The binder covers a largely helical surface of a HEAT repeat domain-containing protein from Nitrospira sp., where leucine, tyrosine and small residues lie among charged side chains.

The target sequence is: MRSVFFIVVGIFFGGCDSYTSPHQQFFEKPPDVQASEIHHYPLDEQISLMILGMQQEPPQNGLVAEVAKNGEVVLPTLLHRLPIVEDEHQLGAILYCLLEIDLRHYEWKNDPKYVPLLQQELAKMTDSALRQEATRAVLSGAASHSNFEKRPSD

The starting design, an 84-residue minibinder, is: MRVRRYLFEATVHDERHGVQSVYLAAVTLTDDDVDVASFPIGGPPPSSSARRRAQIEAIEAEVAERARTLEPNSSFEVDVRVPA

The two are predicted to dock like this:
Amino acid sequence: MRSVFFIVVGIFFGGCDSYTSPHQQFFEKPPDVQASEIHHYPLDEQISLMILGMQQEPPQNGLVAEVAKNGEVVLPTLLHRLPIVEDEHQLGAILYCLLEIDLRHYEWKNDPKYVPLLQQELAKMTDSALRQEATRAVLSGAASHSNFEKRPSD
Amino acid sequence: MRVRRYLFEATVHDERHGVQSVYLAAVTLTDDDVDVASFPIGGPPPSSSARRRAQIEAIEAEVAERARTLEPNSSFEVDVRVPA
């Protein structure tokens, strides 16, 4: 009889110093592997990984480009995440993805369905500073907020 | 009216703090007008609001200059230095 306490003890102690990020293993992989594997997740989880990826050091901006490749399909999910952002960087990741989609994959600014939906989700944001930042970033150059001839002093 | 759009991912090298903040700068260019909306997307935040303004001003000057000669409706990466 021998106390074969395979107390590989250190293991269950919180992954030994991990902050219990549910995606820690994903971000331990090389960036090119992350970019490949993110497509295997449901859209909402892809957005979560993208947001967390922008918070890494260095920020994993390639994940934003990969999520944006979904094009129109990911727009409703992205827009519904806007009201639940907790800070400026979470907001920034979503805005980046929205702008990348419009620029390269689906011109949602030209689709009458999506601008009102975006405005609806922006209106749900309770942090007025984040709402103003998001509005300026995604509606810049749009008719509703342009610096046009309403100003007589010009 | 012709509208040209650009996205710049700007990595800021701030000599005062040695940190690298990352911003996205969305540029909308018309004939003589330039509109730039810049917002943080990663990296540590600047140490003060004055420092944030200095970073944003440096980014906006750089991307406004570059947009006039770059292929429109495209995205780019830039490095921006902000002196101490």

All structures and effects described here come from computational models, and none has been checked by experiment. Each design is compared with its parent, the best design up to that point. Substituted residues always belong to the binder.

The first design has aspartate in place of loop residue Asn73 and glutamate in place of Ser74 on strand 4. Both originals graze the target's Leu103, and Ser74 also its Arg104. Predicted binding is reduced. Neither acid keeps a lasting contact and the binder repositions, though the two effects cannot be separated.

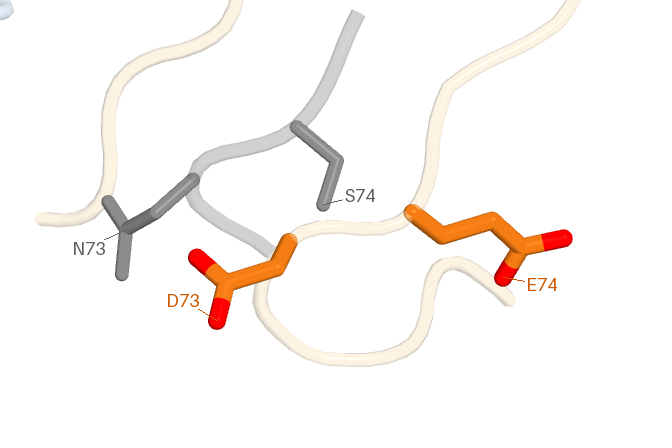
Aspartate and glutamate in place of Asn73 and Ser74, with old side chains gray and new ones orange; target residues, blue in other close-ups, are too distant to appear. Each close-up shows one of several predicted models, with close polar atoms joined by dashes; the description keeps to bonds found in a majority of the models.

Tyrosine in place of Arg52, on helix 1, replaces a residue that forms a salt bridge with the target's Glu88. This design is a poorer predicted binder. Tyr52 finds no stable partner, so the lost charge pair is the likely cause.

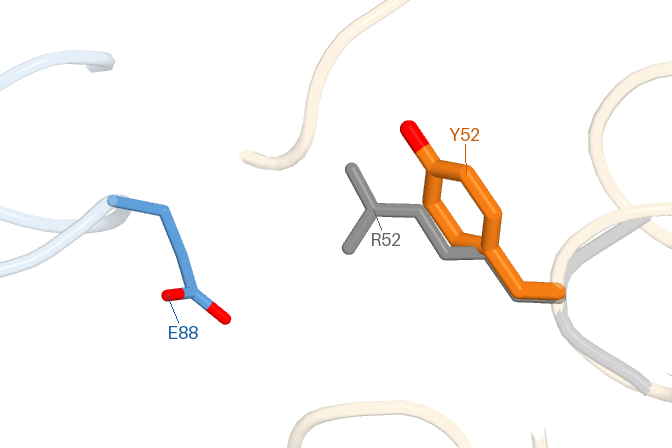
Tyrosine in place of Arg52, with target Glu88.

On strand 4, Glu77 brushes the target's Asn61. With tyrosine in its place, predicted binding is essentially unchanged. The ring makes the same marginal contact, and the parent is retained.

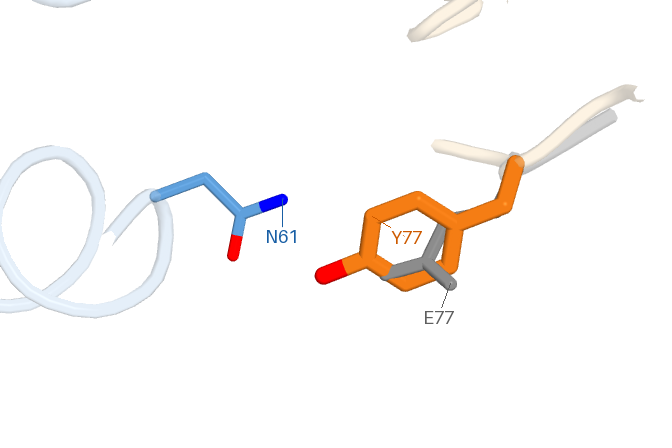
Tyrosine in place of Glu77, with target Asn61.

The next design has glutamate in place of Asp33, a strand 3 residue without a persistent target contact. Predicted binding is improved, and this design becomes the parent. The longer acid just reaches the target's Glu149, which does not explain the gain.

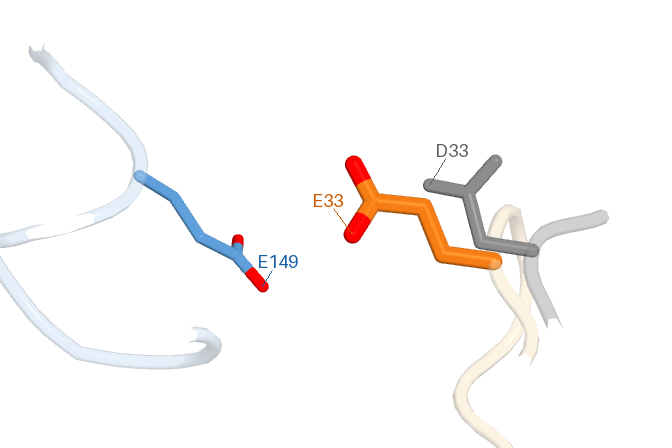
Glutamate in place of Asp33, with target Glu149.

Valine in place of Ile41 comes with arginine in place of Pro45 and alanine in place of Pro72. Ile41, on strand 3, rests against the target's Met54, Gly92 and Tyr96; of the loop prolines, Pro45 skims its Glu88 and His89, while Pro72 has no regular partner. The result is a much poorer predicted binder. Arg45 pairs with Glu88, but Val41 loses Tyr96. Removing the prolines may also loosen the loops.

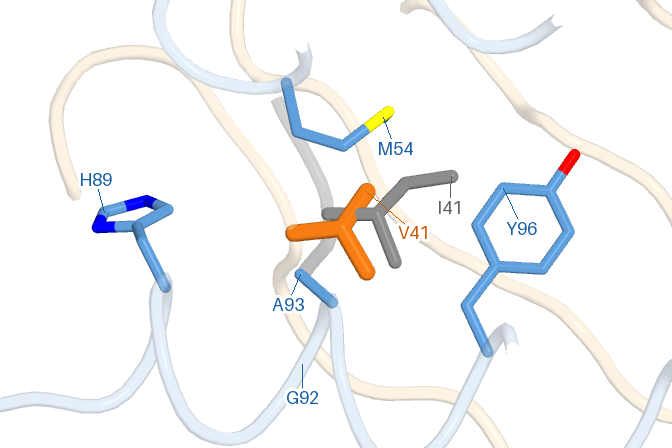
Valine in place of Ile41, with target Met54, Gly92 and Tyr96.

Another design combines arginine in place of Pro45 with serine in place of Asn73, loop positions lightly touching the target's Glu88 and His89, and its Leu103, respectively. Predicted binding is greatly reduced. Arg45 lies against Glu88 and His89 without a salt bridge, and Ser73 stays peripheral. These contacts offer no clear explanation.

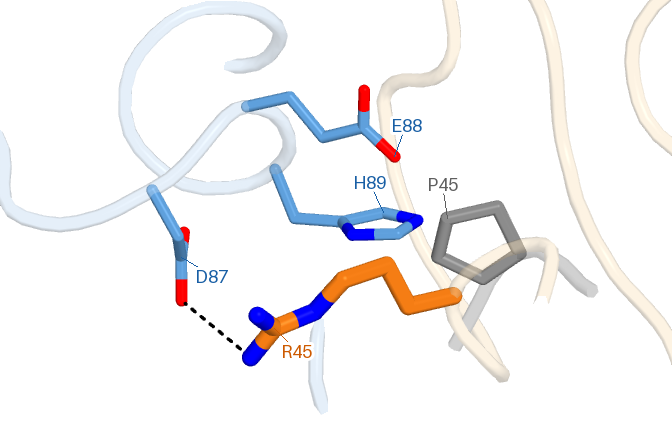
Arginine in place of Pro45, with target Asp87, Glu88 and His89.

Ala26, on strand 2, only just meets the target's Leu99. Leucine in its place gives a far poorer predicted binder. Leu26 presses against Leu99 and Ala137, but the binder moves: its Phe39 loses the target's Gly92 and Leu99, and its Asp35 loses a hydrogen bond to Ser140. The space is probably too tight for leucine.

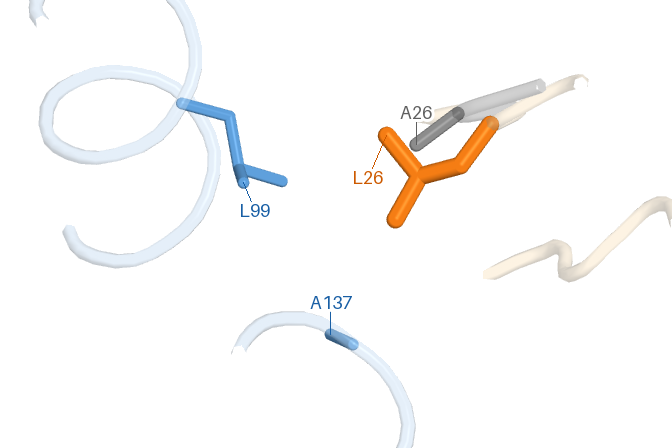
Leucine in place of Ala26, with target Leu99 and Ala137.

Methionine in place of Phe39 is paired with leucine in place of Pro40, both on strand 3. Phe39 nestles among the target's Gly92, Leu95, Leu99, Glu133 and Ala137, and Pro40 meets its Glu88. Predicted binding is sharply reduced. In an altered binding position, Leu40 adds His89, while Met39 gains Leu91 but gives up Leu99 and Ala137. A flexible chain may fill this hollow less well than a ring.

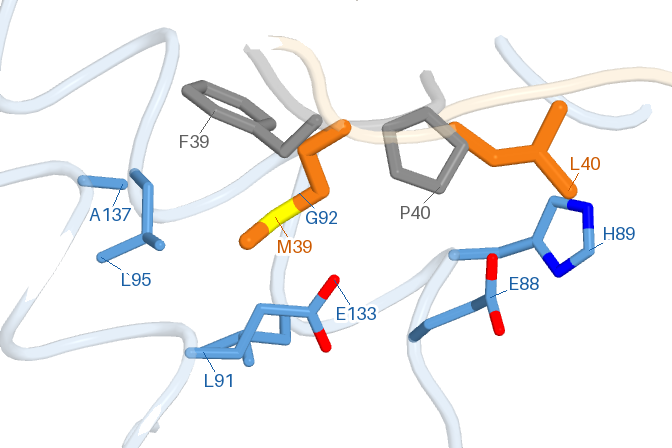
Methionine and leucine in place of Phe39 and Pro40, with target residues including Glu88, Gly92 and Leu95.

The following design has isoleucine in place of Leu24, tryptophan in place of Phe39 and leucine in place of Arg52. Leu24, on strand 2, contacts the target's Tyr96, Phe39 occupies the hollow, and Arg52 pairs with Glu88. It is a much poorer predicted binder. Ile24 keeps Tyr96, and Trp39 hydrogen-bonds to the Gly92 backbone but leaves Glu133 and Ala137 as the binder shifts. The salt bridge also disappears, so the larger ring need not be solely responsible.

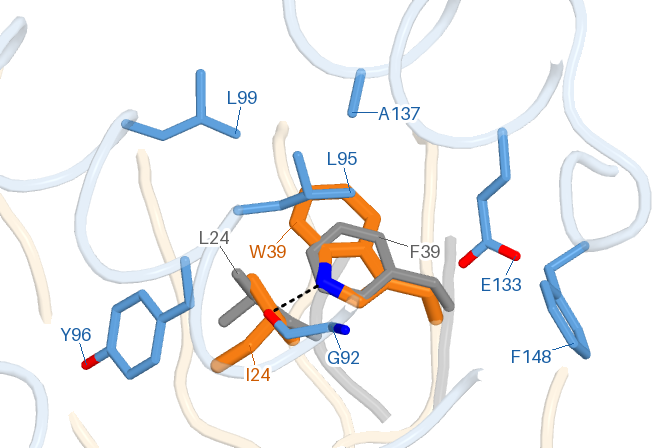
Isoleucine and tryptophan in place of Leu24 and Phe39, with target residues including Gly92, Leu95 and Tyr96.

Glu9, on strand 1, hydrogen-bonds to the target's Asn61 and Tyr96. With glycine in its place, predicted binding is reduced. Both contacts become faint, and the displaced binder loses the packing of Phe39 against the target's Gly92 and Leu95. A substantial side chain here probably helps to seat the sheet.

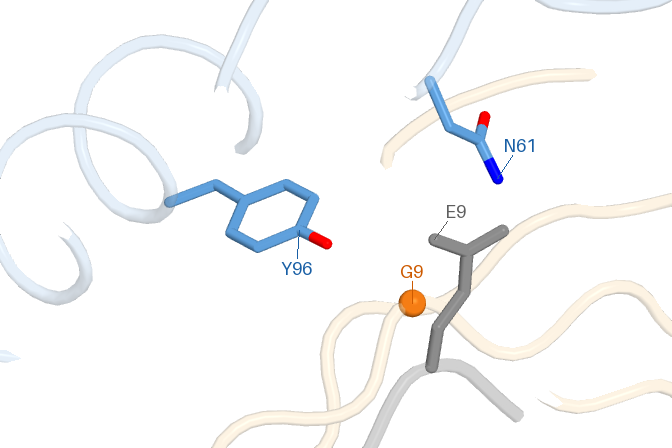
Glycine in place of Glu9, with target Asn61 and Tyr96.

Phenylalanine in place of Leu24 accompanies valine in place of Ile41 and arginine in place of Pro45. In the parent, Leu24 and Ile41 both lean on the target's Tyr96, Ile41 also on Met54 and Gly92, and Pro45 grazes Glu88 and His89. This is a better predicted binder, and all three substitutions are carried forward. Phe24 spreads across Gly92, Leu95, Tyr96, Leu99 and Ala137, Val41 retains the isoleucine's partners, and Arg45 forms a salt bridge with the target's Asp87. Since Val41 and Arg45 appeared together in a much poorer design, the ring's broad nonpolar contact is a plausible source of the gain, although it is not tested alone.

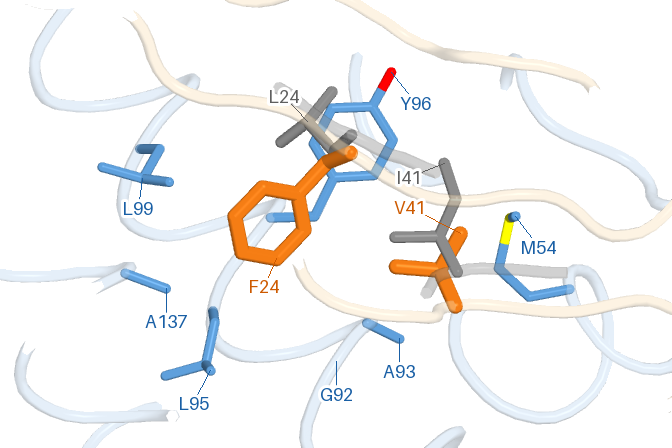
Phenylalanine and valine in place of Leu24 and Ile41, with target residues including Met54, Leu95, Tyr96 and Leu99.

In this parent, Arg5 on strand 1 forms a salt bridge with the target's Asp102 and a hydrogen bond to its Gly141 backbone, despite lying near the like-charged Lys109. Valine in its place reduces predicted binding greatly. No reliable binding arrangement emerges, suggesting that these polar links outweigh any repulsion.

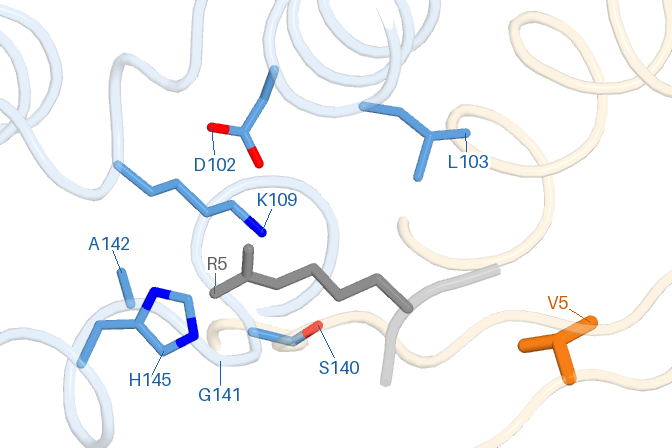
Valine in place of Arg5, overlaid on the parent's pose, with target residues including Asp102, Lys109 and Gly141.

Tyrosine in place of Glu9 is joined by alanine in place of Gly42 on strand 3. Glu9 is hydrogen-bonded to the target's Asn61 and Tyr96, while Gly42 lightly touches its Met54 and His89. Predicted binding is improved, making this the new parent. Tyr9 lies against Asn61 and Tyr96 without those hydrogen bonds, Ala42 reaches the target's Pro59, and the binder's Glu77 now bonds to Asn61. Added packing may account for the gain, but neither substitution can be credited alone.

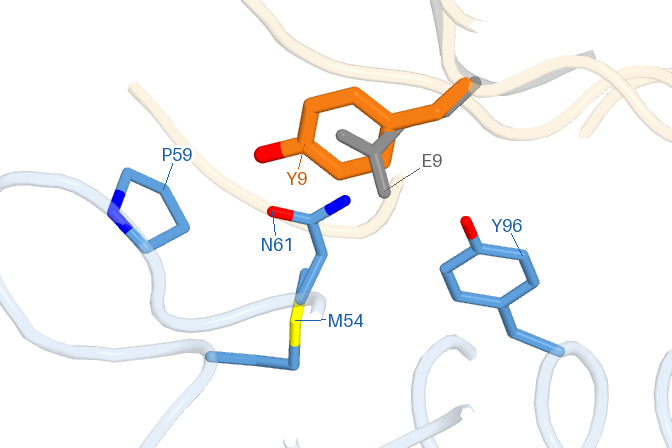
Tyrosine in place of Glu9, with target Met54, Pro59, Asn61 and Tyr96.

Proline in place of Ala26 alters a position in slight contact with the target's Leu99 and Ser140. The design is a poorer predicted binder. Like leucine, proline sits more firmly against Leu99 without benefit; it may crowd the site, and it lacks the backbone NH that strands use for pairing.

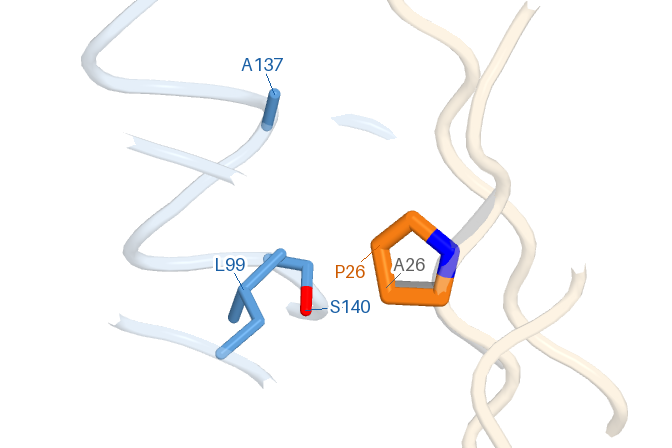
Proline in place of Ala26, with target Leu99, Ala137 and Ser140.

Asp35, on strand 3, now rests on the target's Gly141 and hydrogen-bonds to its backbone. Glutamine in its place leaves predicted binding about the same and is not kept. The hydrogen bond survives, so the charge appears dispensable.

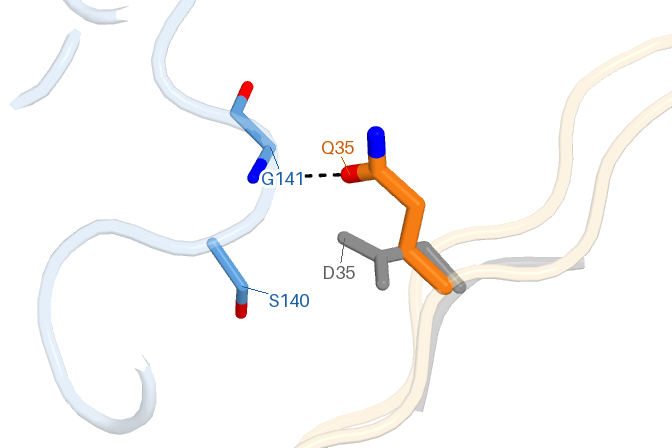
Glutamine in place of Asp35, with target Ser140 and Gly141.

Glycine in place of Ser38, on strand 3, is combined with arginine in place of Glu60, on helix 1. Both originals brush the target's Arg136, and Ser38 also its Ala137. Predicted binding is reduced. Neither replacement reaches Arg136; a more flexible strand or charge repulsion could be responsible.

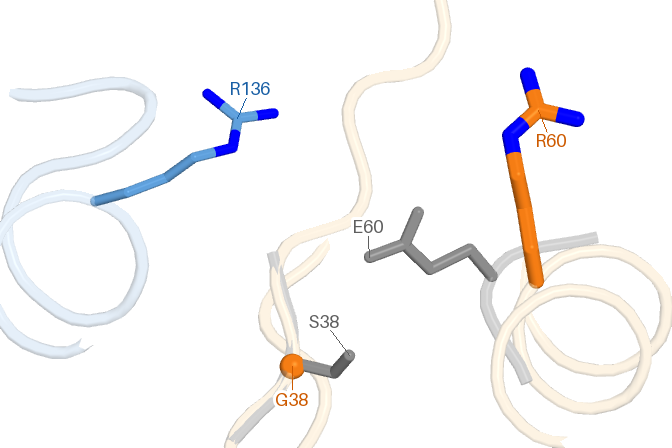
Glycine and arginine in place of Ser38 and Glu60, with target Arg136.

With valine in place of Thr28, a strand 2 residue resting on the target's Gly141, predicted binding is effectively unchanged. The similarly shaped valine preserves that contact, implying that the hydroxyl matters little. The parent stands.

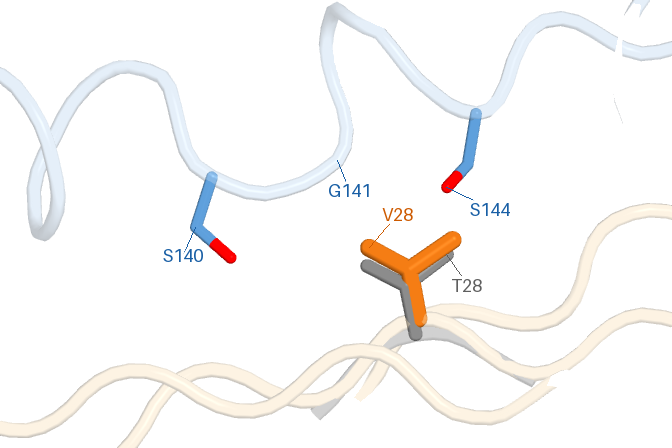
Valine in place of Thr28, with target Ser140, Gly141 and Ser144.

A further design has serine in place of Thr28, aspartate in place of Ala42 and isoleucine in place of Ser74. The originals meet the target at Gly141, at Pro59 and, faintly, at Leu103 and Arg104, respectively. It is a far poorer predicted binder, and the complex cannot be modelled with confidence. A charge beside the nonpolar Pro59 and Met54 is one possible cause, but is not isolated.

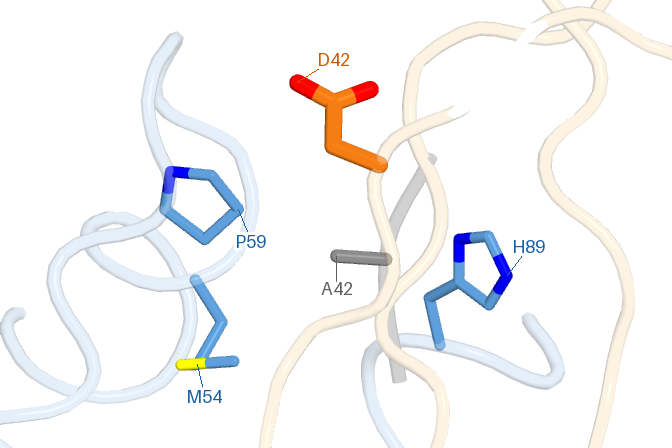
Aspartate in place of Ala42, overlaid on the parent's pose, with target Met54, Pro59 and His89.

The best design therefore carries Tyr9, Phe24, Glu33, Val41, Ala42 and Arg45. It is a much better predicted binder than the starting design, and its interface is modelled with confidence.

Its sequence is: MRVRRYLFYATVHDERHGVQSVYFAAVTLTDDEVDVASFPVAGPRPSSSARRRAQIEAIEAEVAERARTLEPNSSFEVDVRVPA

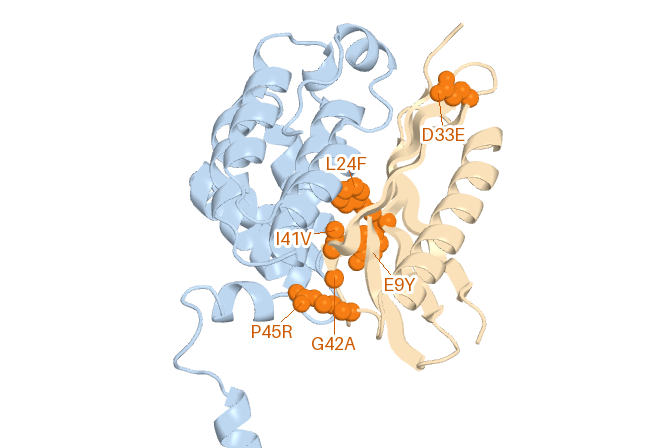
The final complex, with the target pale blue, the binder pale orange and the substituted side chains as orange spheres.

For this target, the predictions favor a nonpolar core, with binder phenylalanines at 24 and 39 covering the target's Gly92, Leu95, Tyr96, Leu99 and Ala137. Beside it, they favor tyrosine at 9 against Asn61 and Tyr96, and compact nonpolar residues at 41 and 42 against Met54 and Pro59, although support for these choices comes from combined substitutions. At the rim, they favor arginine at 52, paired with the target's Glu88 and Glu133, and arginine at 5, even though its polar links vary between models and are absent from the final one. Glutamate at 33 helps for unclear reasons, while positions 28, 35 and 77 tolerate the alternatives tried. The changes to avoid are leucine or proline at 26, glycine at 9 and loss of either rim arginine, and, less certainly, replacement of Phe39, an acid at 42, or acids at both 73 and 74.